Scientist: The target is a bacterial N-acetyltransferase domain-containing protein: MNHILPLRDYIDQIHNGKGYATAAVSLCLKKAFNEIGLHRVEAGVMPRNLPSIRVLEKVGFRHEGLAKTYLKINGTWEDHKIFAITAE

The starting antibody Fv, with its heavy (HC) and light (LC) chains each numbered sequentially, is: VH: QVQLQQSGAELVRPGTSVKISCKASGYSFTYNLLGWVKQRPGHGLEWIGDITPYSGDTNYNEKFKGKATLTADTSSSTAYMQLSSLTSEDSAVYFCATTRILKTYWGQGTTLTVSS VL: DIQMTQSSSSFSVSLGDRTTITCKASEDVNNDLAWFQQKPGNAPRLLISGGSILQTGVPSRFSGSGSGKDYTLSITSLQTEDVATYYCQQIFSDSFTFGGGTKLEIK

Predicted starting complex, target first:
């Protein structure tokens, strides 16, 4: 866990912003891997959040599974697709 | 370490179909987006579409809907593009490409010649 | 589909000069824009992602700038190995359209 960054709050900011921030996720990964030295970055995204899923795909995240009832959002426990990318 | 190895050059007649392959190694093919690009002689690059091999989900450039069909075989780590109803305008070099950790990797290209 | 326009199809420039290549999108692409270099017989090479993010191994004489619909690739102190065709590409939409390309030649 010490080498893993949960990108969830950042992806939620992308969803709440004016547009998709593929460039911003890319910068975050560059910092995470090159400056901080993390090995792995994870993101959980609700399946219906197609714009965020597309951003993760464009950056090169891999889909690793479905986490059932992963987080409570607006009073409802929501499934999340789990994505990850690892340092080379 | 990431490699995309495309099938060899094709010489085909108009009106036929062709299937070009792109075999991936050195990364998780199943869970990563793979795209296709056309380049005609003396012309620029054209994005054809992409596929997510895990789900089979595709996105196409509108120009290539009905012309190109993208598929993937996760068991062999191979993506395919079928081009149908070939004309001389389909004569081009075709590349597959993927992005991993802020780097883009390209296949070597497959030259297609459609000649009567 | 979003149209990407590179207004010049070719430039002739002198070694050591600064040059710029422009790319205009038909819609705001929110910096989801990449620049590629391609030499004859080779696959394209990614230079700049996210409008301005220089890729590892790309010389620092390359830089990208712009926002919204208008983007620029700059090359300072042009070298002989920079003779190539340069393409912009947007990845904001689901159809990742390229510009028409700009060929750089040496005077």
């Amino acid at each position: 866990m010490n080498h893993i960054l949960p990108l969830r709050d950042y992806i939620d900011q992308i969803h709440n912003g004016k547009g998709y921030a593929t460039a911003a996720v890319s910068l975050c990964l560059k910092k995470a891997f090159n400056e901080i030295g993390l090995h792995r970055v994870e993101a959980g995204v609700m399946p219906r959040n197609l714009p965020s899923i597309r951003v993760l795909e464009k950056v090169g995240f891999r889909h690793e599974g479905l986490a059932k009832t992963y987080l409570k959002i607006n009073g409802t426990w929501e499934d999340h697709k789990i994505f990850a990318i690892t340092a080379e | 370490q990431v490699q995309l190895q495309q099938s060899g050059a094709e010489l085909v007649r108009p009106g036929t179909s062709v299937k070009i392959s792109c075999k991936a190694s050195g990364y998780s093919f199943t869970y990563n987006l793979l795209g296709w690009v056309k380049q005609r002689p003396g012309h620029g690059l054209e994005w054809i579409g992409d596929i997510t091999p895990y789900s089979g989900d595709t996105n196409y450039n509108e120009k290539f809907k009905g012309k190109a069909t993208l598929t993937a075989d996760t068991s062999s780590s191979t993506a395919y593009m079928q081009l149908s109803s070939l004309t001389s305008e389909d004569s081009a070099v075709y590349f597959c490409a993927t992005t991993r950790i802020l780097k883009t990797y390209w296949g070597q290209g497959t030259t297609l010649t459609v000649s009567s | 589909d979003i149209q990407m326009t590179q207004s010049s199809s070719s430039f002739s420039v002198s070694l050591g000069d600064r040059t710029t290549i422009t790319c205009k999108a038909s819609e705001d692409v929110n910096n989801d824009l990449a620049w590629f270099q391609q030499k004859p017989g080779n696959a394209p090479r990614l230079l700049i992602s996210g409008g301005s993010i220089l890729q590892t191994g790309v010389p620092s004489r390359f830089s990208g700038s712009g926002s919204g619909k208008d983007y620029t690739l700059s090359i300072t102190s042009l070298q002989t190995e920079d003779v190539a065709t340069y393409y912009c590409q947007q990845i904001f939409s689901d159809s990742f359209t390229f510009g028409g390309g700009t060929k750089l030649e040496i005077k």

Colleague: All structures and binding changes here come from a computational model's assessment of predicted interfaces, not from measurement.

Scientist: The first mutant is HC L33E+R100Y. L33 rests against target E57, and R100 forms a salt bridge with target E88. Is the pair expected to raise or lower affinity?

Colleague: Expected to lower it, so the starting design remains the reference. The mutant can't be placed reliably on the target. It puts an acid beside E57 and removes the charge partner of E88, and either could be responsible.

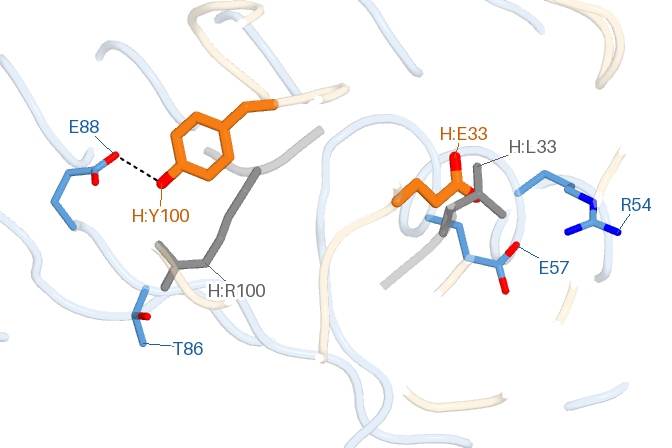
HC L33E+R100Y near target E57 and E88, with old side chains gray, new ones orange and target residues blue. Only one of the repeated predictions is pictured each time, with dashes for its possible hydrogen bonds; a bond that most other predictions lack is treated as absent in the text.

Scientist: LC I91 touches target T22, and its backbone hydrogen-bonds to target K58. Does I91W make a weaker binder?

Colleague: Yes, weaker in the prediction, with no dependable binding geometry. Tryptophan's double ring may be too bulky here.

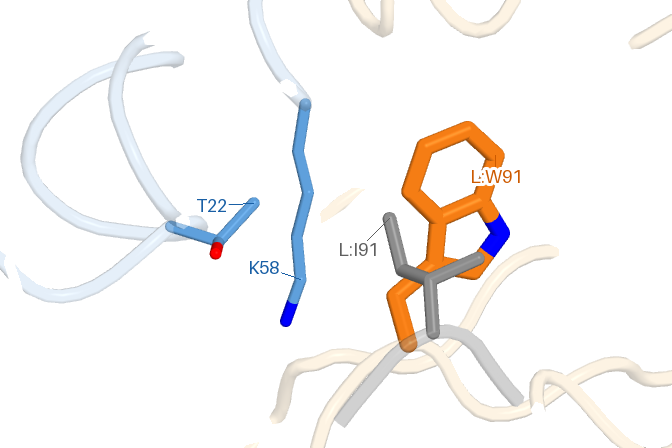
LC I91W with target T22 and K58.

Scientist: LC D32 hydrogen-bonds to the backbone of target T22 and A23, while LC G50 only grazes A23. What does D32M+G50T do to binding?

Colleague: It weakens predicted binding, and the arrangement becomes uncertain. Methionine can't replace aspartate's hydrogen bonds, a plausible cause, though threonine may contribute.

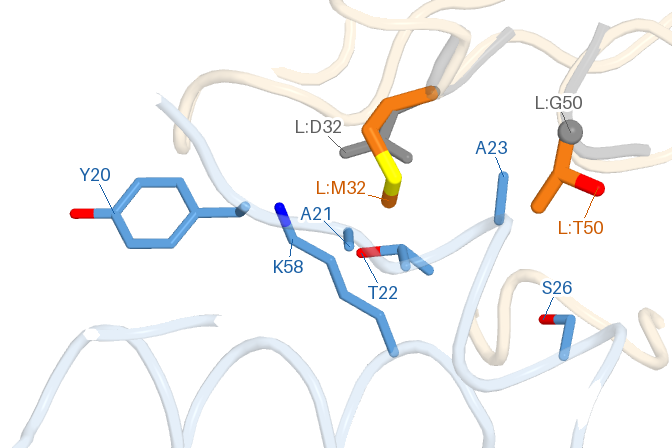
LC D32M+G50T laid onto the earlier design's pose, near target T22, A23 and S26.

Scientist: Take LC D32G+F92R. D32 has those same bonds, and F92's backbone bonds to target K58. Does this help or harm?

Colleague: It harms predicted binding, again without a trustworthy fit. Glycine removes the carboxylate, and arginine brings positive charge near K58. The two effects can't be separated.

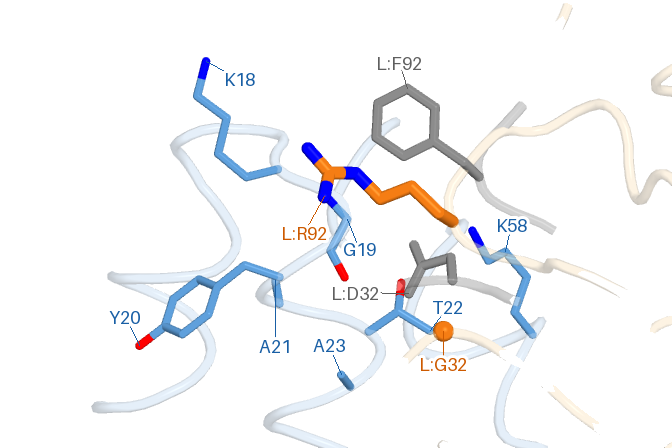
LC D32G+F92R with target T22, A23 and K58.

Scientist: HC I101 lies against target I85, A87 and E88, and LC N30 brushes target G19 and Y20. Is HC I101Y+LC N30F bad news for binding?

Colleague: No, the prediction is good news, and this becomes the reference. Y101 keeps I85 and E88 and hydrogen-bonds to the backbone of target T86. F30 merely skims target A21. Elsewhere, HC L33 gains contact with target K58, HC T52 with E57, and LC F92 with A21. Tyrosine offers both a broad ring and a hydroxyl, which may help, but neither substitution is tested alone.

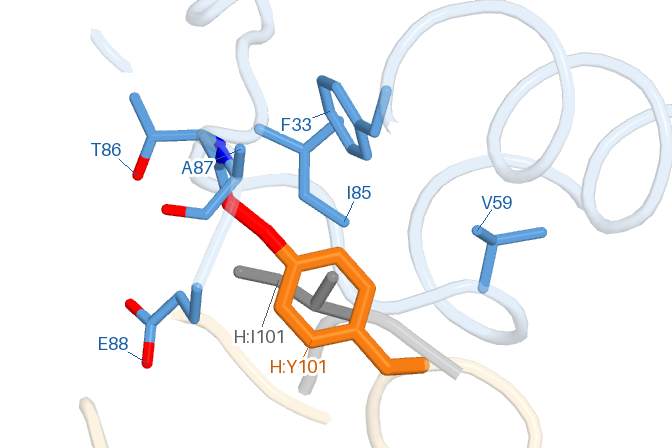
HC I101Y with target I85, T86, A87 and E88.

Scientist: HC Y31, in the first heavy-chain loop, leans on target R62. Is Y31D expected to enhance or reduce affinity?

Colleague: Expected to enhance it greatly, so it joins the reference. D31 still touches R62. HC N32 gains a hydrogen bond to the backbone of target G60, and LC D32 gains one to T22, although the recent HC L33 and T52 contacts disappear. A small acid probably suits the neighboring arginine and lets the loop settle, but no salt bridge is modelled.

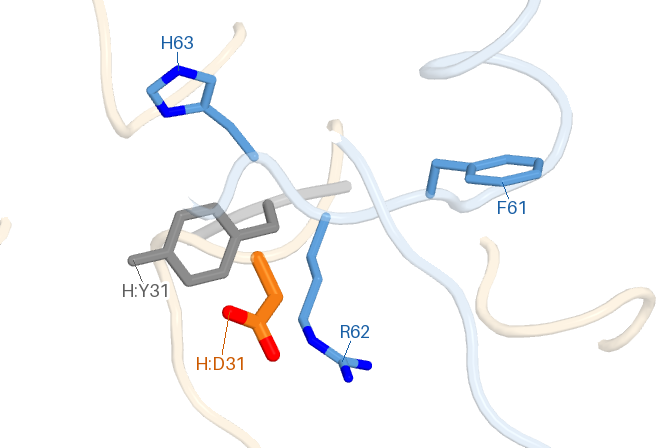
HC Y31D beside target F61, R62 and H63.

Scientist: HC Y101 now nestles against target L29, F33 and I85, and LC D32 still bonds to target T22 and A23. Is HC Y101E+LC D32G a weaker binder?

Colleague: Yes, predicted to be far weaker, with no credible placement. A charge in that hydrophobic patch and the loss of D32's bonds could both be costly.

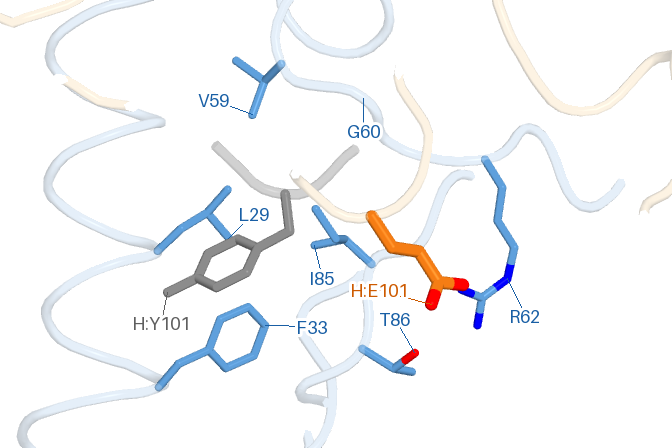
HC Y101E with target L29, F33 and I85.

Scientist: LC F92 covers target G19, Y20 and A21, besides its backbone bond to K58. What does F92H do?

Colleague: Nothing notable; predicted binding holds steady and the reference stays. Histidine keeps the backbone bond but gives up the ring contacts. LC I91 gains contact with target T22, while LC D32 loses a hydrogen bond to it. The phenyl ring seems dispensable.

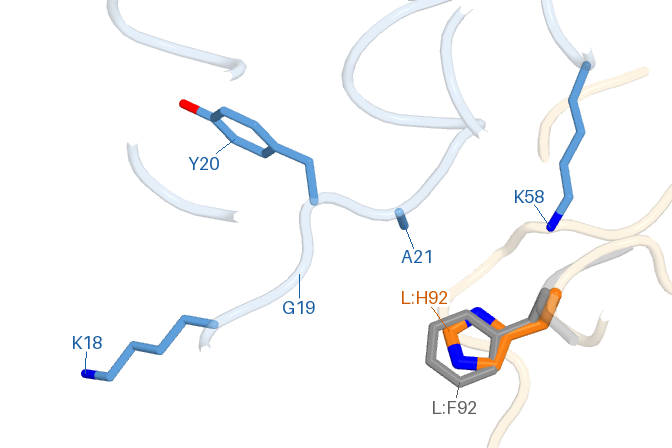
LC F92H near target G19, Y20, A21 and K58.

Scientist: HC R100 now only just reaches target E88, and HC Y101 sits on its hydrophobic patch. Does R100T+Y101H help or harm?

Colleague: It harms predicted binding badly. T100 grazes target G60, and H101 leaves L29, F33 and I85 for E88. HC D31 gains contacts with target H63 and HC L102 with L29, but LC F92 loses Y20 and A21. The smaller, more polar histidine probably covers the patch poorly, though R100T may share the blame.

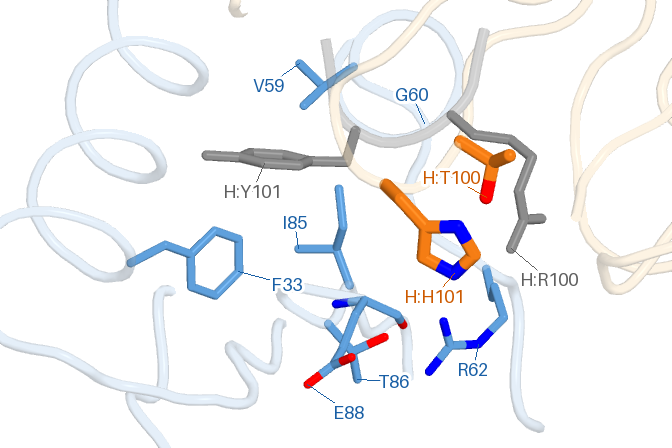
HC R100T+Y101H with target F33, G60, I85 and E88.

Scientist: HC T52 lightly touches target E57, LC G50 skims A23, and LC F96 presses against K58. Is HC T52H+LC G50I+LC F96Y bad news?

Colleague: Yes, bad news in the prediction. Yet H52 sits against E57, I50 reaches target A23, S26 and L27, and Y96 keeps K58. HC Y101 even gains hydrogen bonds, while LC F92 loses target Y20. The contacts don't explain the decline, and more contact evidently need not mean a better design.

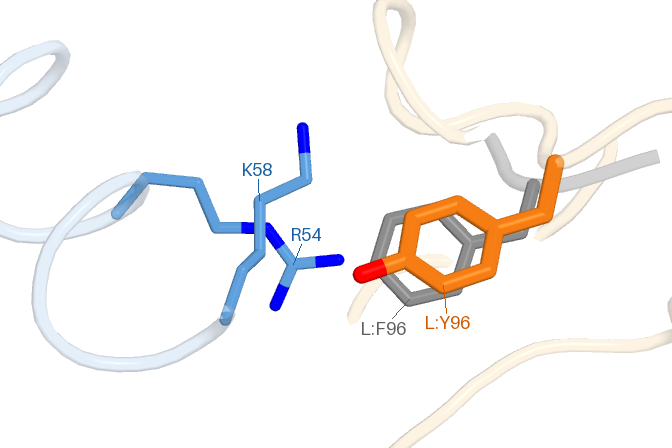
LC F96Y beside target R54 and K58.

Scientist: HC N32 hydrogen-bonds to the backbone of target G60. Should N32H enhance or reduce affinity?

Colleague: It is expected to reduce it. Histidine keeps that bond, so the contacts offer no explanation. Perhaps its ring fits less comfortably than the compact amide.

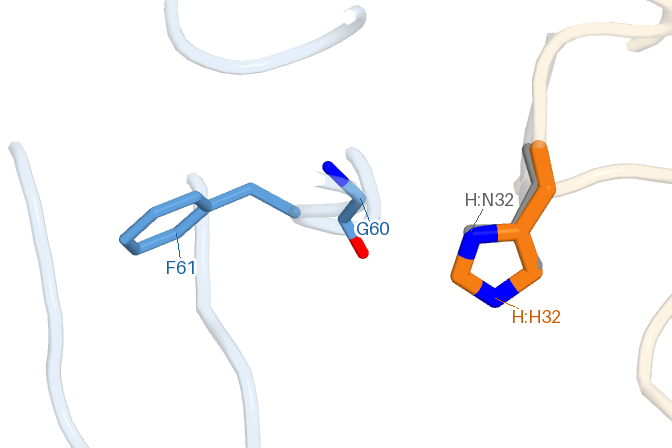
HC N32H with target G60 and F61.

Scientist: LC D32 bonds to target T22 and A23, LC I53 lies along S26 and L27, and LC I91's backbone bonds to K58. Does D32P+I53L+I91V weaken the binder?

Colleague: Yes, the model makes it much weaker. P32 touches T22 and A23 without hydrogen bonds, L53 shifts to target K30, and V91 loses the K58 bond. LC F30 gains contact with target Y20 and A23. Losing the hydrogen bonds at both sites is a likely cause, though no single substitution is isolated.

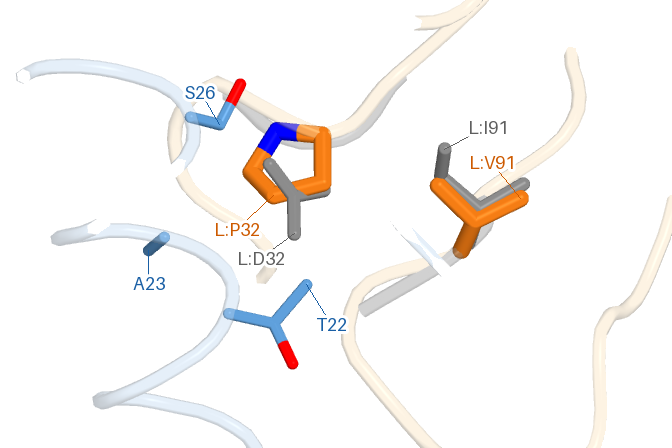
LC D32P+I91V near target T22, A23 and S26, with the old binder laid onto the new pose.

Scientist: LC G50 is at the edge of target A23. LC I91 and F92 both bond to K58 through their backbones, and F92 also covers G19 to A21. What does G50A+I91Y+F92H do?

Colleague: It strengthens predicted binding, and all three enter the reference. A50 meets A23, Y91 rests on target T22, and both K58 bonds survive. HC T52 and LC I53 gain target E57 and K30 respectively, while LC D32 loses a bond to T22. Since F92H alone is neutral, the gain probably involves alanine or tyrosine filling space along the target's helix. Tyrosine apparently fits where tryptophan doesn't, albeit in a different background.

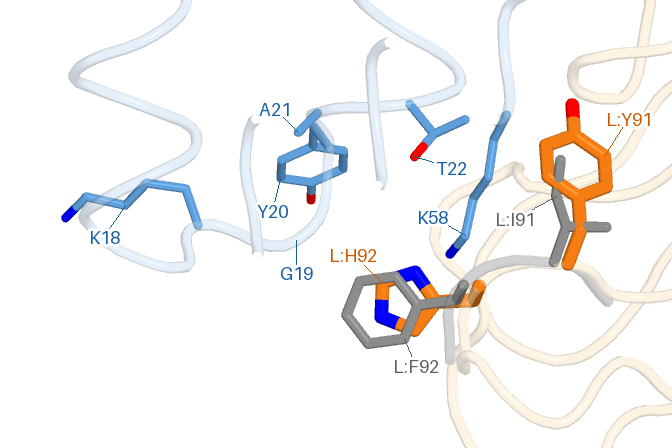
LC I91Y+F92H with target Y20, A21, T22 and K58.

Scientist: HC Y101 still contacts target L29, F33 and I85. Does Y101K help or harm?

Colleague: It harms, by the prediction. Lysine turns to target E88, touching it and bonding to its backbone, and HC T52 loses E57. With only one substitution, this is the clearest sign that a polar contact doesn't make up for leaving the hydrophobic patch.

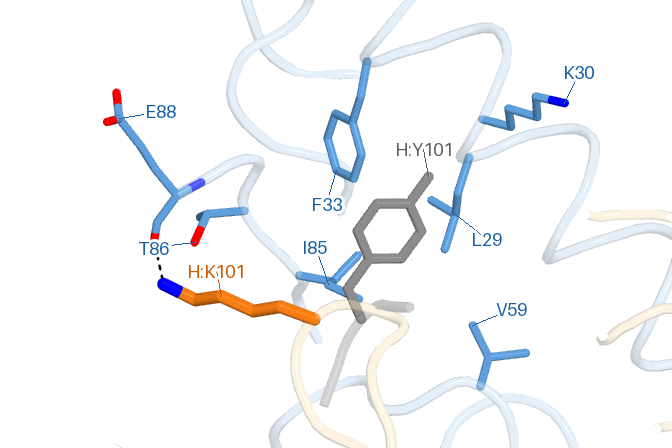
HC Y101K with target L29, F33, I85 and E88.

Scientist: LC N31 makes only glancing contact with target A23. Is N31A bad news?

Colleague: Neither good nor bad in the model, so the reference keeps asparagine. Alanine touches A23 just as lightly, suggesting that the amide contributes little.

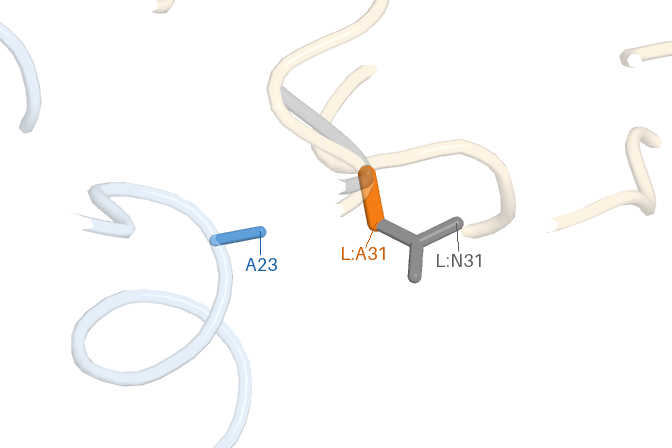
LC N31A beside target A23.

Scientist: LC D94 forms salt bridges with target R54 and K58, and its backbone bonds to R54. Is D94W expected to enhance or reduce affinity?

Colleague: Expected to do neither, and aspartate stays. Tryptophan loses the salt bridges but keeps the backbone bond and spreads over target L50, P51 and R54. The added nonpolar contact may offset the lost charge pairing.

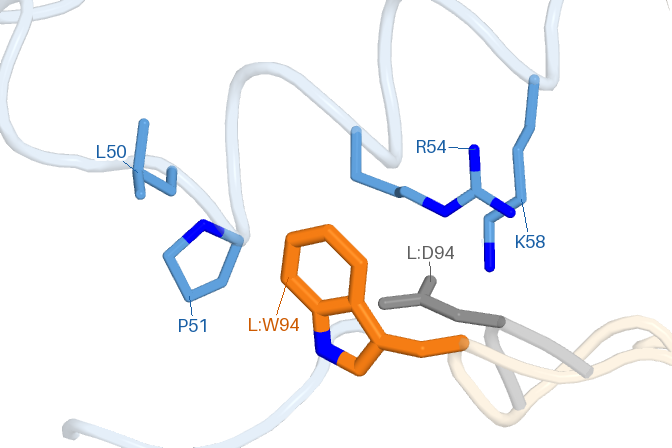
LC D94W with target L50, P51, R54 and K58.

Scientist: Which design comes out best overall?

Colleague: The one carrying HC Y31D+I101Y and LC N30F+G50A+I91Y+F92H. It is predicted to bind far better than the start, with moderate confidence in the modelled interface. Its sequence is: VH: QVQLQQSGAELVRPGTSVKISCKASGYSFTDNLLGWVKQRPGHGLEWIGDITPYSGDTNYNEKFKGKATLTADTSSSTAYMQLSSLTSEDSAVYFCATTRYLKTYWGQGTTLTVSS VL: DIQMTQSSSSFSVSLGDRTTITCKASEDVFNDLAWFQQKPGNAPRLLISAGSILQTGVPSRFSGSGSGKDYTLSITSLQTEDVATYYCQQYHSDSFTFGGGTKLEIK

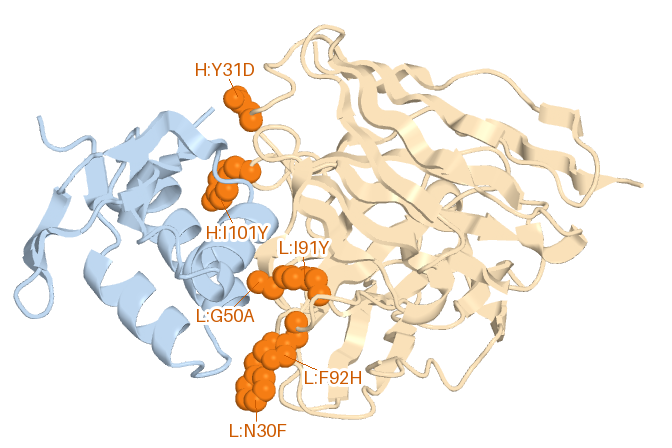
The final complex, with the target pale blue, the binder pale orange and side chains that differ from the start as orange spheres.

Scientist: So what does this target want from a binder?

Colleague: On the heavy chain, the predictions favor tyrosine at 101 against target L29, F33 and I85, aspartate at 31 beside R62, and asparagine at 32 bonding to the G60 backbone.

On the light chain, they favor aspartate at 32 for hydrogen bonding at target T22 and A23. Every mutant replacing it fares worse, though each has other substitutions too. Alanine at 50 and tyrosine at 91 work as part of a combination, with the backbones of 91 and 92 holding target K58. Target R54 pairs with HC D50 and LC D94, although tryptophan serves about equally at 94. LC 31 tolerates alanine, and LC 92 histidine.

The predictions argue against charged or smaller polar residues at HC 101, histidine at HC 32, tryptophan at LC 91, and giving up the hydrogen bonds to the target's backbone.